The target is a DsrE family protein from Ferroglobus: MAEKKLVFVLSKGLNYPDIARTTLMLAALSANLGIKTTVFCFQDGVEIMVKGALDKEEVKPGVPTIRQRLNEAIEAGVKIYVCSQTLVVRKIKEEDIIDEVEVAGAATFIYLALEADKVICIG

The starting binder is a nanobody of 117 residues: QVQLQESGGGLVQPGGSLRLSCAASGFTSSIVQMRWYRQAPGEEREFVAFIVLKGGFTNYADSVKGRFTISRDNGKNTLYLQMNSLKPEDTAVYFCVATDRKGRDSWGQGTQVTVSS

Predicted complex (target, then binder):
């Protein structure tokens, strides 16, 4: 039986926190079910992976934070990429990205999508 | 760098049991998840079981559920696969895999399990 693979696209961050939280939560759940799981970040999804970016997040009682959902995905072994083109466009240095993610180009995303059983976009 | 060494494979009769071990060394503090895979000759590699190291959450392939148990030694970086009620279909090379906080996989060299004849 072939291993199942899912790719989640994350293009939203602090400006649409429900979308970011749901994407990361489903990715963590996917990985915890034994599915090889990738999150590929574009645009605002890259910015939440910048060191210190989630320090600005408003904490509301009873509502999980993006930081919490990201940590759950990392602890589940989700592979997380950030788009190199977004780094260039938004003048984000690679060294300012958290250690748990990897920088990759759009070609990598296309090959991941072709190999995946499904590509999932929330929002 | 994480290095993985499997052991405990061998020849066993149908209905028998084996316990595989996987010893992890190197930068083991970065490991967040461990898995067992298997591969029979001429077949694609197949997921068997996994464990999330924090909290101990586990899951299994349907083909082994109820017969195999994944576990780990909290005081040591050793992963186990207890295989009961073995069938000829379980014959394969079994691989231990560790996934780190960057989602990178490290693979062991594999250990052979042969059930019957």
């Amino acid at each position: 039986m072939a291993e199942k693979k899912l790719v989640f696209v994350l293009s939203k961050g602090l400006n649409y926190p429900d979308i970011a939280r749901t994407t990361l939560m489903l990715a963590a759940l996917s990985a915890n079910l034994g599915i090889k799981t990738t999150v590929f970040c574009f645009q605002d999804g890259v910015e939440i992976m910048v060191k210190g970016a989630l320090d600005k997040e408003e904490v509301k009682p009873g509502v999980p934070t993006i930081r919490q959902r990201l940590n759950e995905a990392i602890e589940a072994g989700v592979k997380i990429y950030v788009c190199s083109q977004t780094l260039v466009v938004r003048k984000i240095k690679e060294e300012d990205i958290i250690d748990e993610v990897e920088v990759a180009g759009a070609a990598t995303f296309i090959y991941l999508a072709l190999e995946a059983d499904k590509v999932i976009c929330i929002g | 760098q994480v290095q993985l060494q499997e052991s405990g494979g061998g020849l066993v009769q149908p209905g028998g049991s084996l316990r595989l071990s996987c010893a992890a060394s190197g930068f083991t503090s970065s490991i967040v998840q461990m898995r067992w895979y298997r591969q029979a000759p001429g077949e694609e590699r197949e997921f068997v079981a996994f464990i999330v190291l924090k909290g101990g959450f586990t899951n299994y392939a349907d083909s082994v559920k109820g017969r195999f148990t994944i576990s780990r030694d909290n005081g040591k970086n050793t992963l186990y696969l207890q295989m009961n009620s073995l069938k000829p279909e379980d014959t394969a090379v079994y691989f231990c895999v560790a996934t780190d906080r960057k989602g990178r996989d490290s693979w062991g060299q594999g250990t052979q399990v042969t059930v019957s004849s």

The site spans two helical patches of the target, around Asn32 and Glu75, along with neighboring loops and the strand residues Lys36 and Lys79. All three of the nanobody's binding loops, CDR1, CDR2 and CDR3, reach it. Numbering runs sequentially along each chain, without an antibody scheme.

Every structure and binding change here comes from computation, with nothing measured at the bench. Each mutant is made from, and compared with, the best design so far, called the template.

Q: The binder's Val52, in CDR2, only grazes the target's Asn32 and Glu75. Can I order Val52 to Gly without worrying about losing binding?

A: Yes, predicted binding holds about steady. Glycine makes no lasting contact with the target, and the valine's light touch seems to add little in this design. With no gain, the template stays as it is.

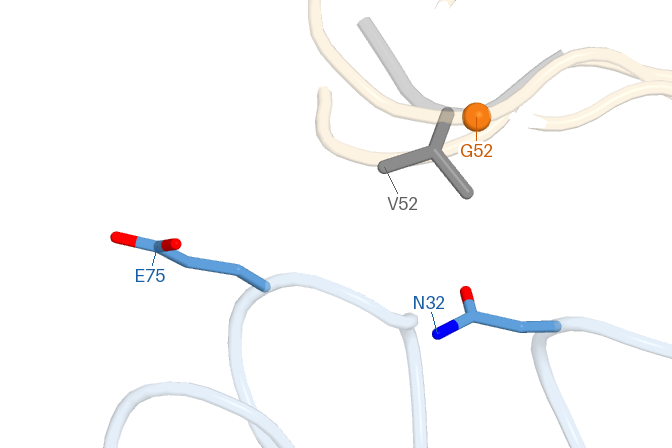
Val52 to Gly near the target's Asn32 and Glu75, with the old side chain gray, the new one orange and target residues blue. In every panel, a dashed line is a polar contact in that particular model; the text counts only contacts that most of the models share.

Q: The binder's Asp105, in CDR3, forms a salt bridge with the target's Lys36. Is Asp105 to Gln a neutral change?

A: No, it is predicted to be detrimental, and the mutant cannot be placed on the target with confidence. Glutamine can hydrogen bond but has no negative charge, so losing the attraction to the lysine is the likely cost. Asp105 stays.

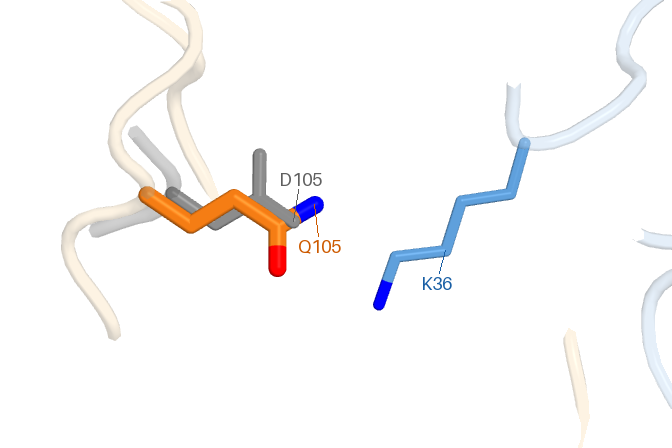
Asp105 to Gln beside the target's Lys36.

Q: The binder's Arg101, in CDR3, lies against the target's Ile74 and makes a salt bridge with its Glu75. Does Arg101 to Lys reduce binding?

A: Yes, predicted binding falls, and no dependable pose emerges. Lysine keeps the positive charge, so charge alone appears insufficient. Arginine's longer reach and flat tip, with several hydrogen bond donors, may matter too.

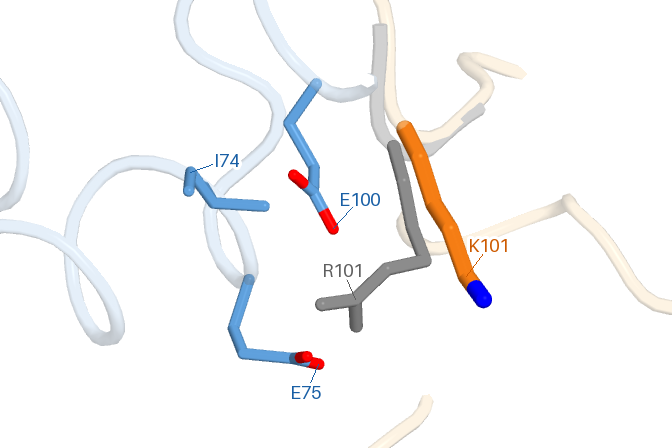
Arg101 to Lys with the target's Ile74, Glu75 and Glu100.

Q: Can I order Arg101 to His, replacing those same contacts with the target's Ile74 and Glu75, without risking binding?

A: No, binding is expected to drop, and the pose becomes uncertain. Histidine is shorter and mostly uncharged at neutral pH, which probably makes it a poor partner for the glutamate.

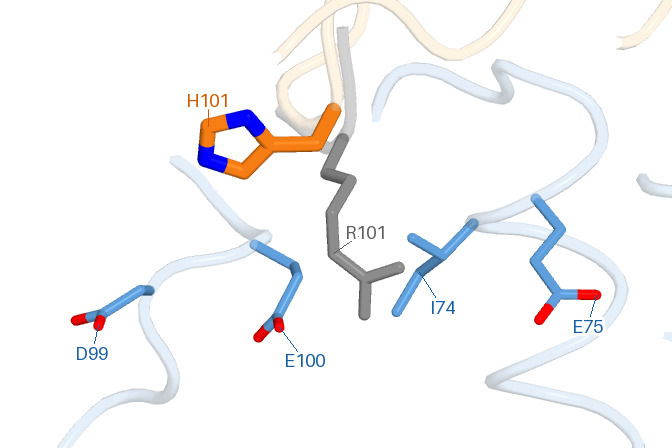
Arg101 to His with the target's Ile74, Glu75, Asp99 and Glu100.

Q: Is Arg101 to Ser, which puts a small polar group by the target's Ile74 and Glu75, neutral for binding?

A: No, it is computed to be harmful, with no trustworthy placement of the binder. Serine probably offers too little surface for the isoleucine, and it has no charge for the glutamate.

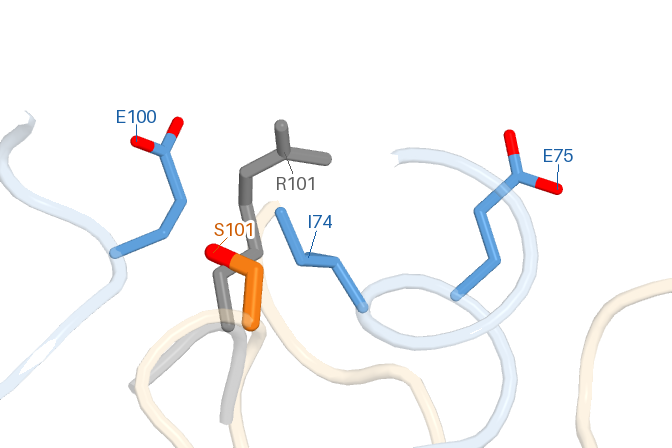
Arg101 to Ser with the target's Ile74, Glu75 and Glu100.

Q: Does Arg101 to Gln, a longer polar option facing the target's Ile74 and Glu75, reduce binding?

A: Yes, the prediction is weaker and the pose again unresolved. Glutamine offers some length and hydrogen bonding but no charge. Together with the lysine result, this suggests that the position needs both arginine's charge and its shape, so the template keeps Arg101.

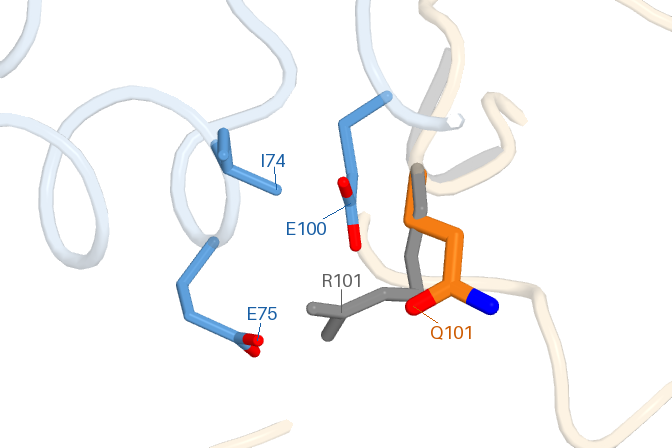
Arg101 to Gln, laid onto the template's pose, with the target's Ile74, Glu75 and Glu100.

Q: The binder's Thr99, in CDR3, rests on the target's Gly77. Can I order Thr99 to Trp and expect to keep binding?

A: No, modelled binding declines, and the complex has no reliable arrangement. A glycine lets a partner come close to the target's backbone, and tryptophan's double ring is probably too large for such a close approach. The swap is dropped.

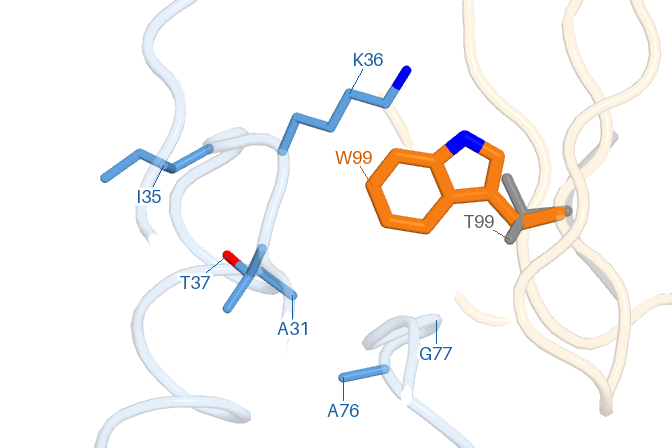
Thr99 to Trp near the target's Ala31, Lys36, Ala76 and Gly77.

Q: The binder's Arg35, in CDR1, sits close to the target's Lys36, another positive charge. Is Arg35 to His a neutral change?

A: No, it is predicted to hurt, and the binder's position becomes doubtful. Removing a repulsion might be expected to help, so this contact does not explain the result. Arginine may supply reach or hydrogen bonding that histidine lacks, and it stays.

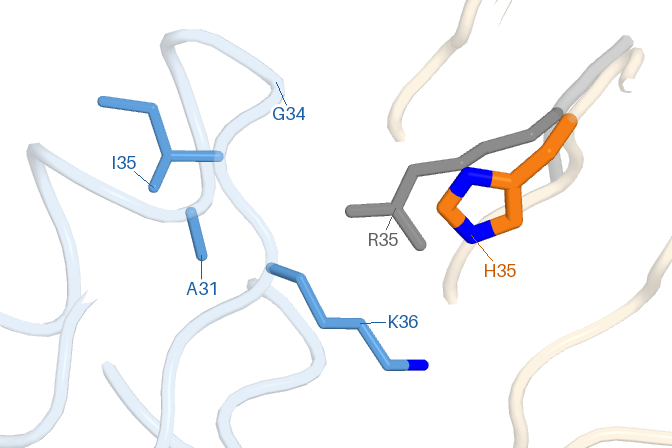
Arg35 to His near the target's Ala31, Gly34, Ile35 and Lys36.

Q: The binder's Gly55, in CDR2, has no stable contact with the target. Does Gly55 to Asn reduce binding?

A: No, it increases predicted binding, and this mutant becomes the template. Asn55 does not engage the target either, but the binder's neighboring Lys54 now leans on the target's Glu75. The effect is probably indirect: asparagine tolerates many of the turn shapes that glycine adopts and may steady the loop.

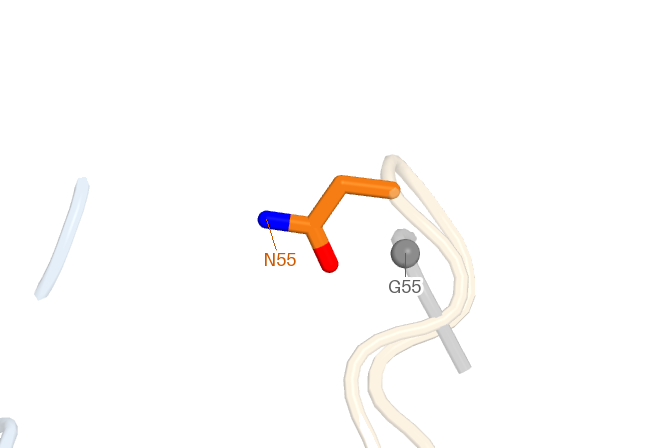
Gly55 to Asn, with no target residue close enough to be drawn.

Q: The binder's Phe50, in CDR2, covers the target's Asn32, Leu33 and Gly34. Can I order Phe50 to Val without fear of losing binding?

A: Yes, binding is expected to improve, and Val50 joins Asn55 in the template. The valine only brushes the target's Asn32, and the salt bridge between the binder's Arg104 and the target's Glu102 disappears. These losses do not explain the gain, though a smaller side chain may let the binder settle more comfortably.

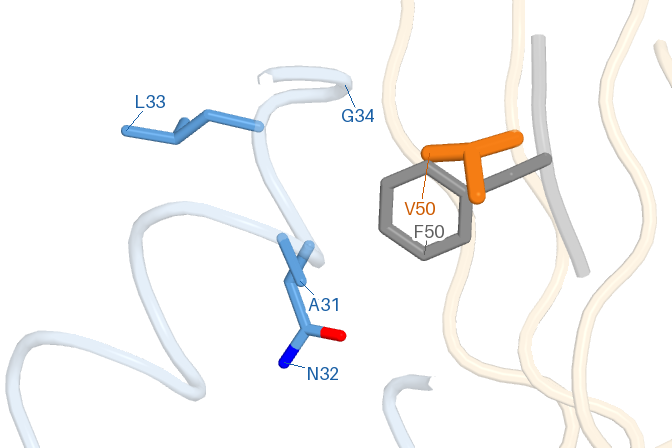
Phe50 to Val facing the target's Ala31, Asn32, Leu33 and Gly34.

Q: In this template, the binder's Arg101 still lies against the target's Ile74, but its salt bridge is with the target's Glu100. Is Arg101 to His neutral here?

A: No, the predicted effect is detrimental, and arginine is retained. Histidine touches Glu100 but forms no salt bridge and loses Ile74. It seems unable to serve a greasy neighbor and an acidic one at once.

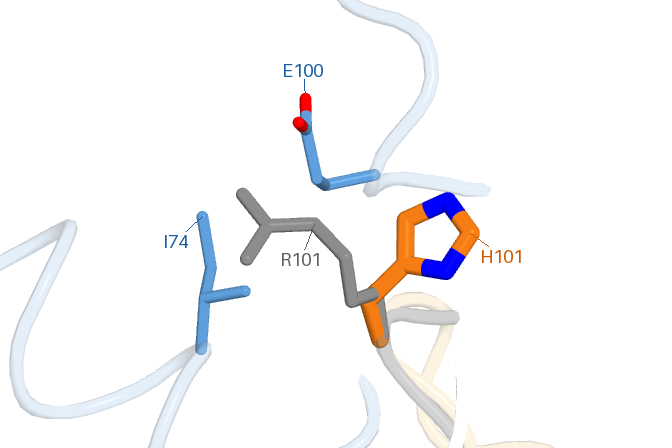
Arg101 to His with the target's Ile74 and Glu100.

Q: The binder's Gly103, in CDR3, lightly skims the target's Gly77, Val78 and Lys79. Does Gly103 to Asp reduce binding?

A: Yes, predicted binding falls sharply, and no convincing pose is found. An acid near a lysine looks attractive, but the loop runs close to the target here and may have no room for it. The turn may also need glycine's flexibility. Gly103 stays.

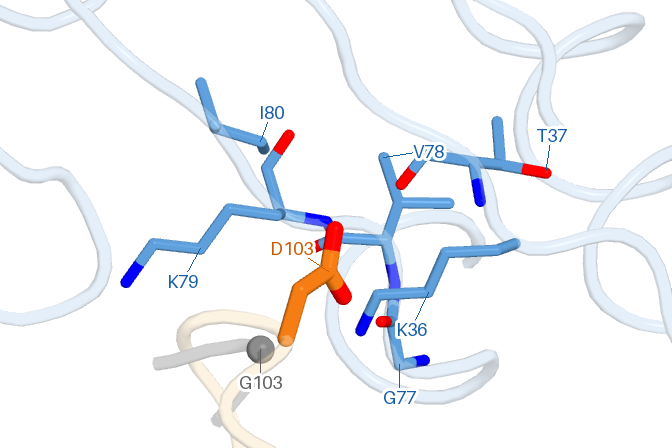
Gly103 to Asp, laid onto the template's pose, near the target's Lys36, Gly77, Val78 and Lys79.

Q: With the binder's Arg101 spanning the target's Ile74 and Glu100, can I safely order Arg101 to Ser?

A: No, a large drop in binding is predicted, so the template is unchanged. Serine makes only glancing contact with either residue. Losing both the packing and the salt bridge is the likely cause.

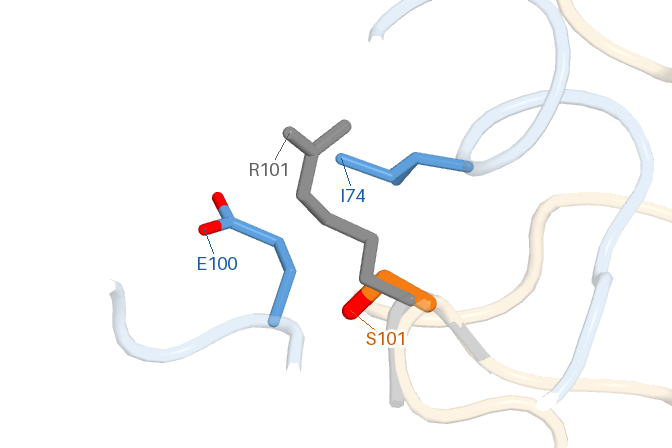
Arg101 to Ser with the target's Ile74 and Glu100.

Q: The binder's Thr99 still rests on the target's Gly77. Is Thr99 to Ile neutral as far as binding goes?

A: No, it is predicted to be beneficial, and Ile99 enters the template. Isoleucine keeps the Gly77 contact. The binder's Arg35 gains hydrogen bonds to the backbone of the target's Ala31 and Gly34, while the binder's Gln33 leaves the target's Ala76 and hydrogen bonds to its Asn32. Branched like threonine but nonpolar and a little larger, isoleucine probably fills a space that tryptophan overfills.

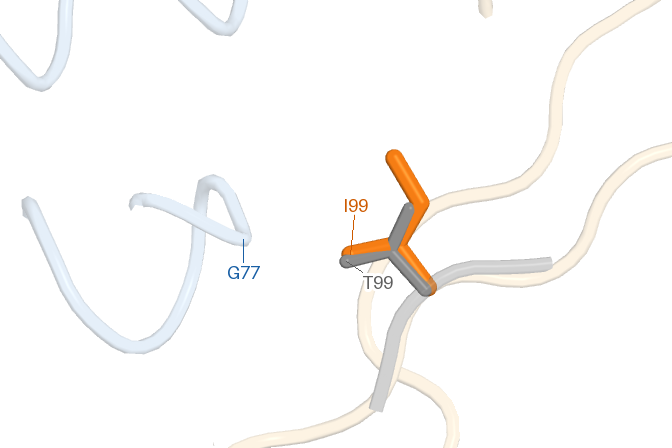
Thr99 to Ile against the target's Gly77.

Q: The binder's Arg35 now hydrogen bonds to the backbone of the target's Ala31, Gly34 and Ile35, and presses against that glycine. Does Arg35 to Ile reduce binding?

A: Yes, computed binding weakens, and the swap is discarded. The isoleucine has no lasting hold on the target. The binder's Tyr37 loses its hydrogen bond to the target's Glu3, and the binder's Gln33 shifts from the target's Asn32 to its Ala31 backbone. Backbone oxygens at a helix end welcome a long, positive hydrogen bond donor, which may be why neither isoleucine nor histidine substitutes.

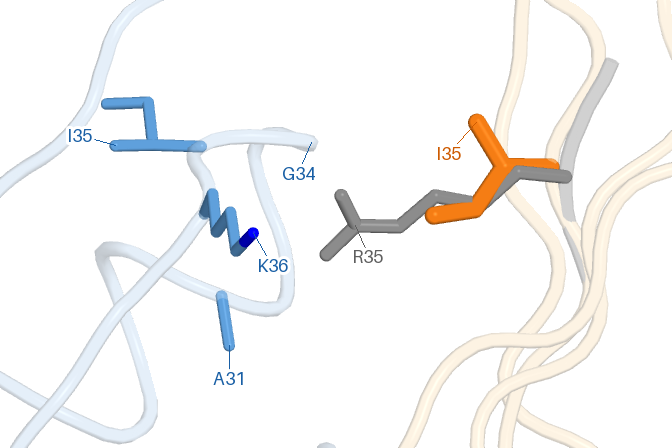
Arg35 to Ile near the target's Ala31, Gly34, Ile35 and Lys36.

Q: The binder's Val32, in CDR1, sits against the target's Glu75. Can I order Val32 to Ile without worrying about binding?

A: No, binding is predicted to drop steeply, and the pose can no longer be trusted. Isoleucine adds just one carbon, which suggests a tight fit against the helix or within the binder's own loop. Val32 stays.

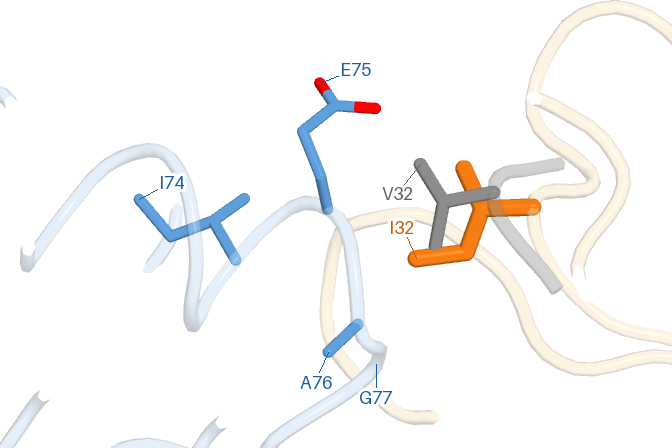
Val32 to Ile near the target's Ile74, Glu75, Ala76 and Gly77.

Q: The binder's Val52 now rests against the target's Asn32. Is Val52 to Gly a neutral change in this template?

A: No, it brings a large predicted gain and is carried forward. Glycine has no regular contact with the target, while the binder's Gln33 trades its hydrogen bond with the target's Asn32 for one to its Ala31 backbone. That shift also accompanied the harmful Arg35 to Ile, so it is unlikely to be the whole explanation. Removing the valine may relieve crowding that arose as the template changed, since the same swap made little difference in the starting design.

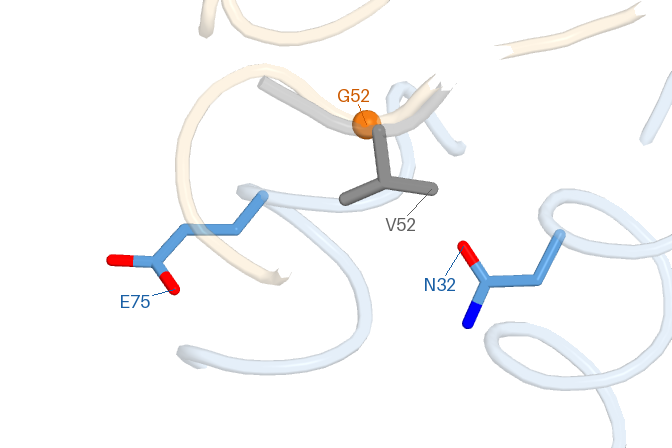
Val52 to Gly near the target's Asn32 and Glu75.

This last mutant is the best design overall, with a confidently modelled interface and far better predicted binding than the start. It carries Phe50 to Val, Val52 to Gly, Gly55 to Asn and Thr99 to Ile.

Its sequence is: QVQLQESGGGLVQPGGSLRLSCAASGFTSSIVQMRWYRQAPGEEREFVAVIGLKNGFTNYADSVKGRFTISRDNGKNTLYLQMNSLKPEDTAVYFCVAIDRKGRDSWGQGTQVTVSS

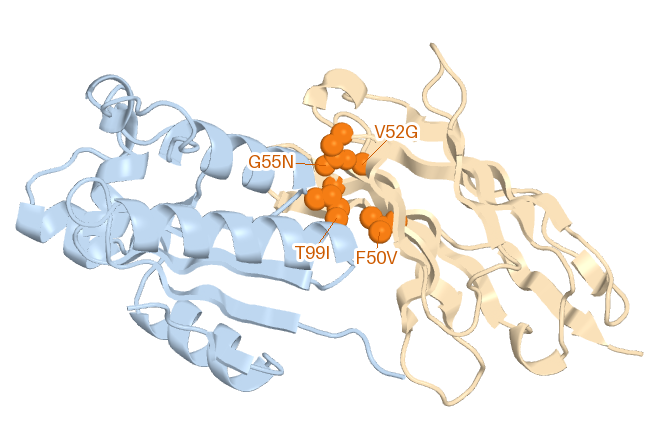
The final complex, with the target pale blue, the binder pale orange and the side chains that differ from the start shown as orange spheres.

The predictions favor a binder with well-placed charges. Its Arg101 spans the target's Ile74 and Glu100, its Asp105 pairs with the target's Lys36, and its Arg35 donates hydrogen bonds to the target's backbone at Ala31, Gly34 and Ile35. Every replacement tried at these positions lowers predicted binding. Further modelled backbone hydrogen bonds link the binder's Gln33 to the target's Ala31 and Ala76, its Lys102 to the target's Lys79, and its framework Arg45 to the target's Glu3, though no swap tests them.

Around these anchors, the predictions favor modest side chains on the binder: isoleucine at 99 over the target's Gly77, valine at 32 against its Glu75, and glycine at 103. In CDR2 they favor valine at 50 and, once the other swaps are present, glycine at 52, with asparagine at 55 just off the interface. They argue against shortening or neutralizing the charged anchors, against tryptophan at 99, and against added bulk at 32 or an aspartate at 103, where the binder appears to have little room to spare.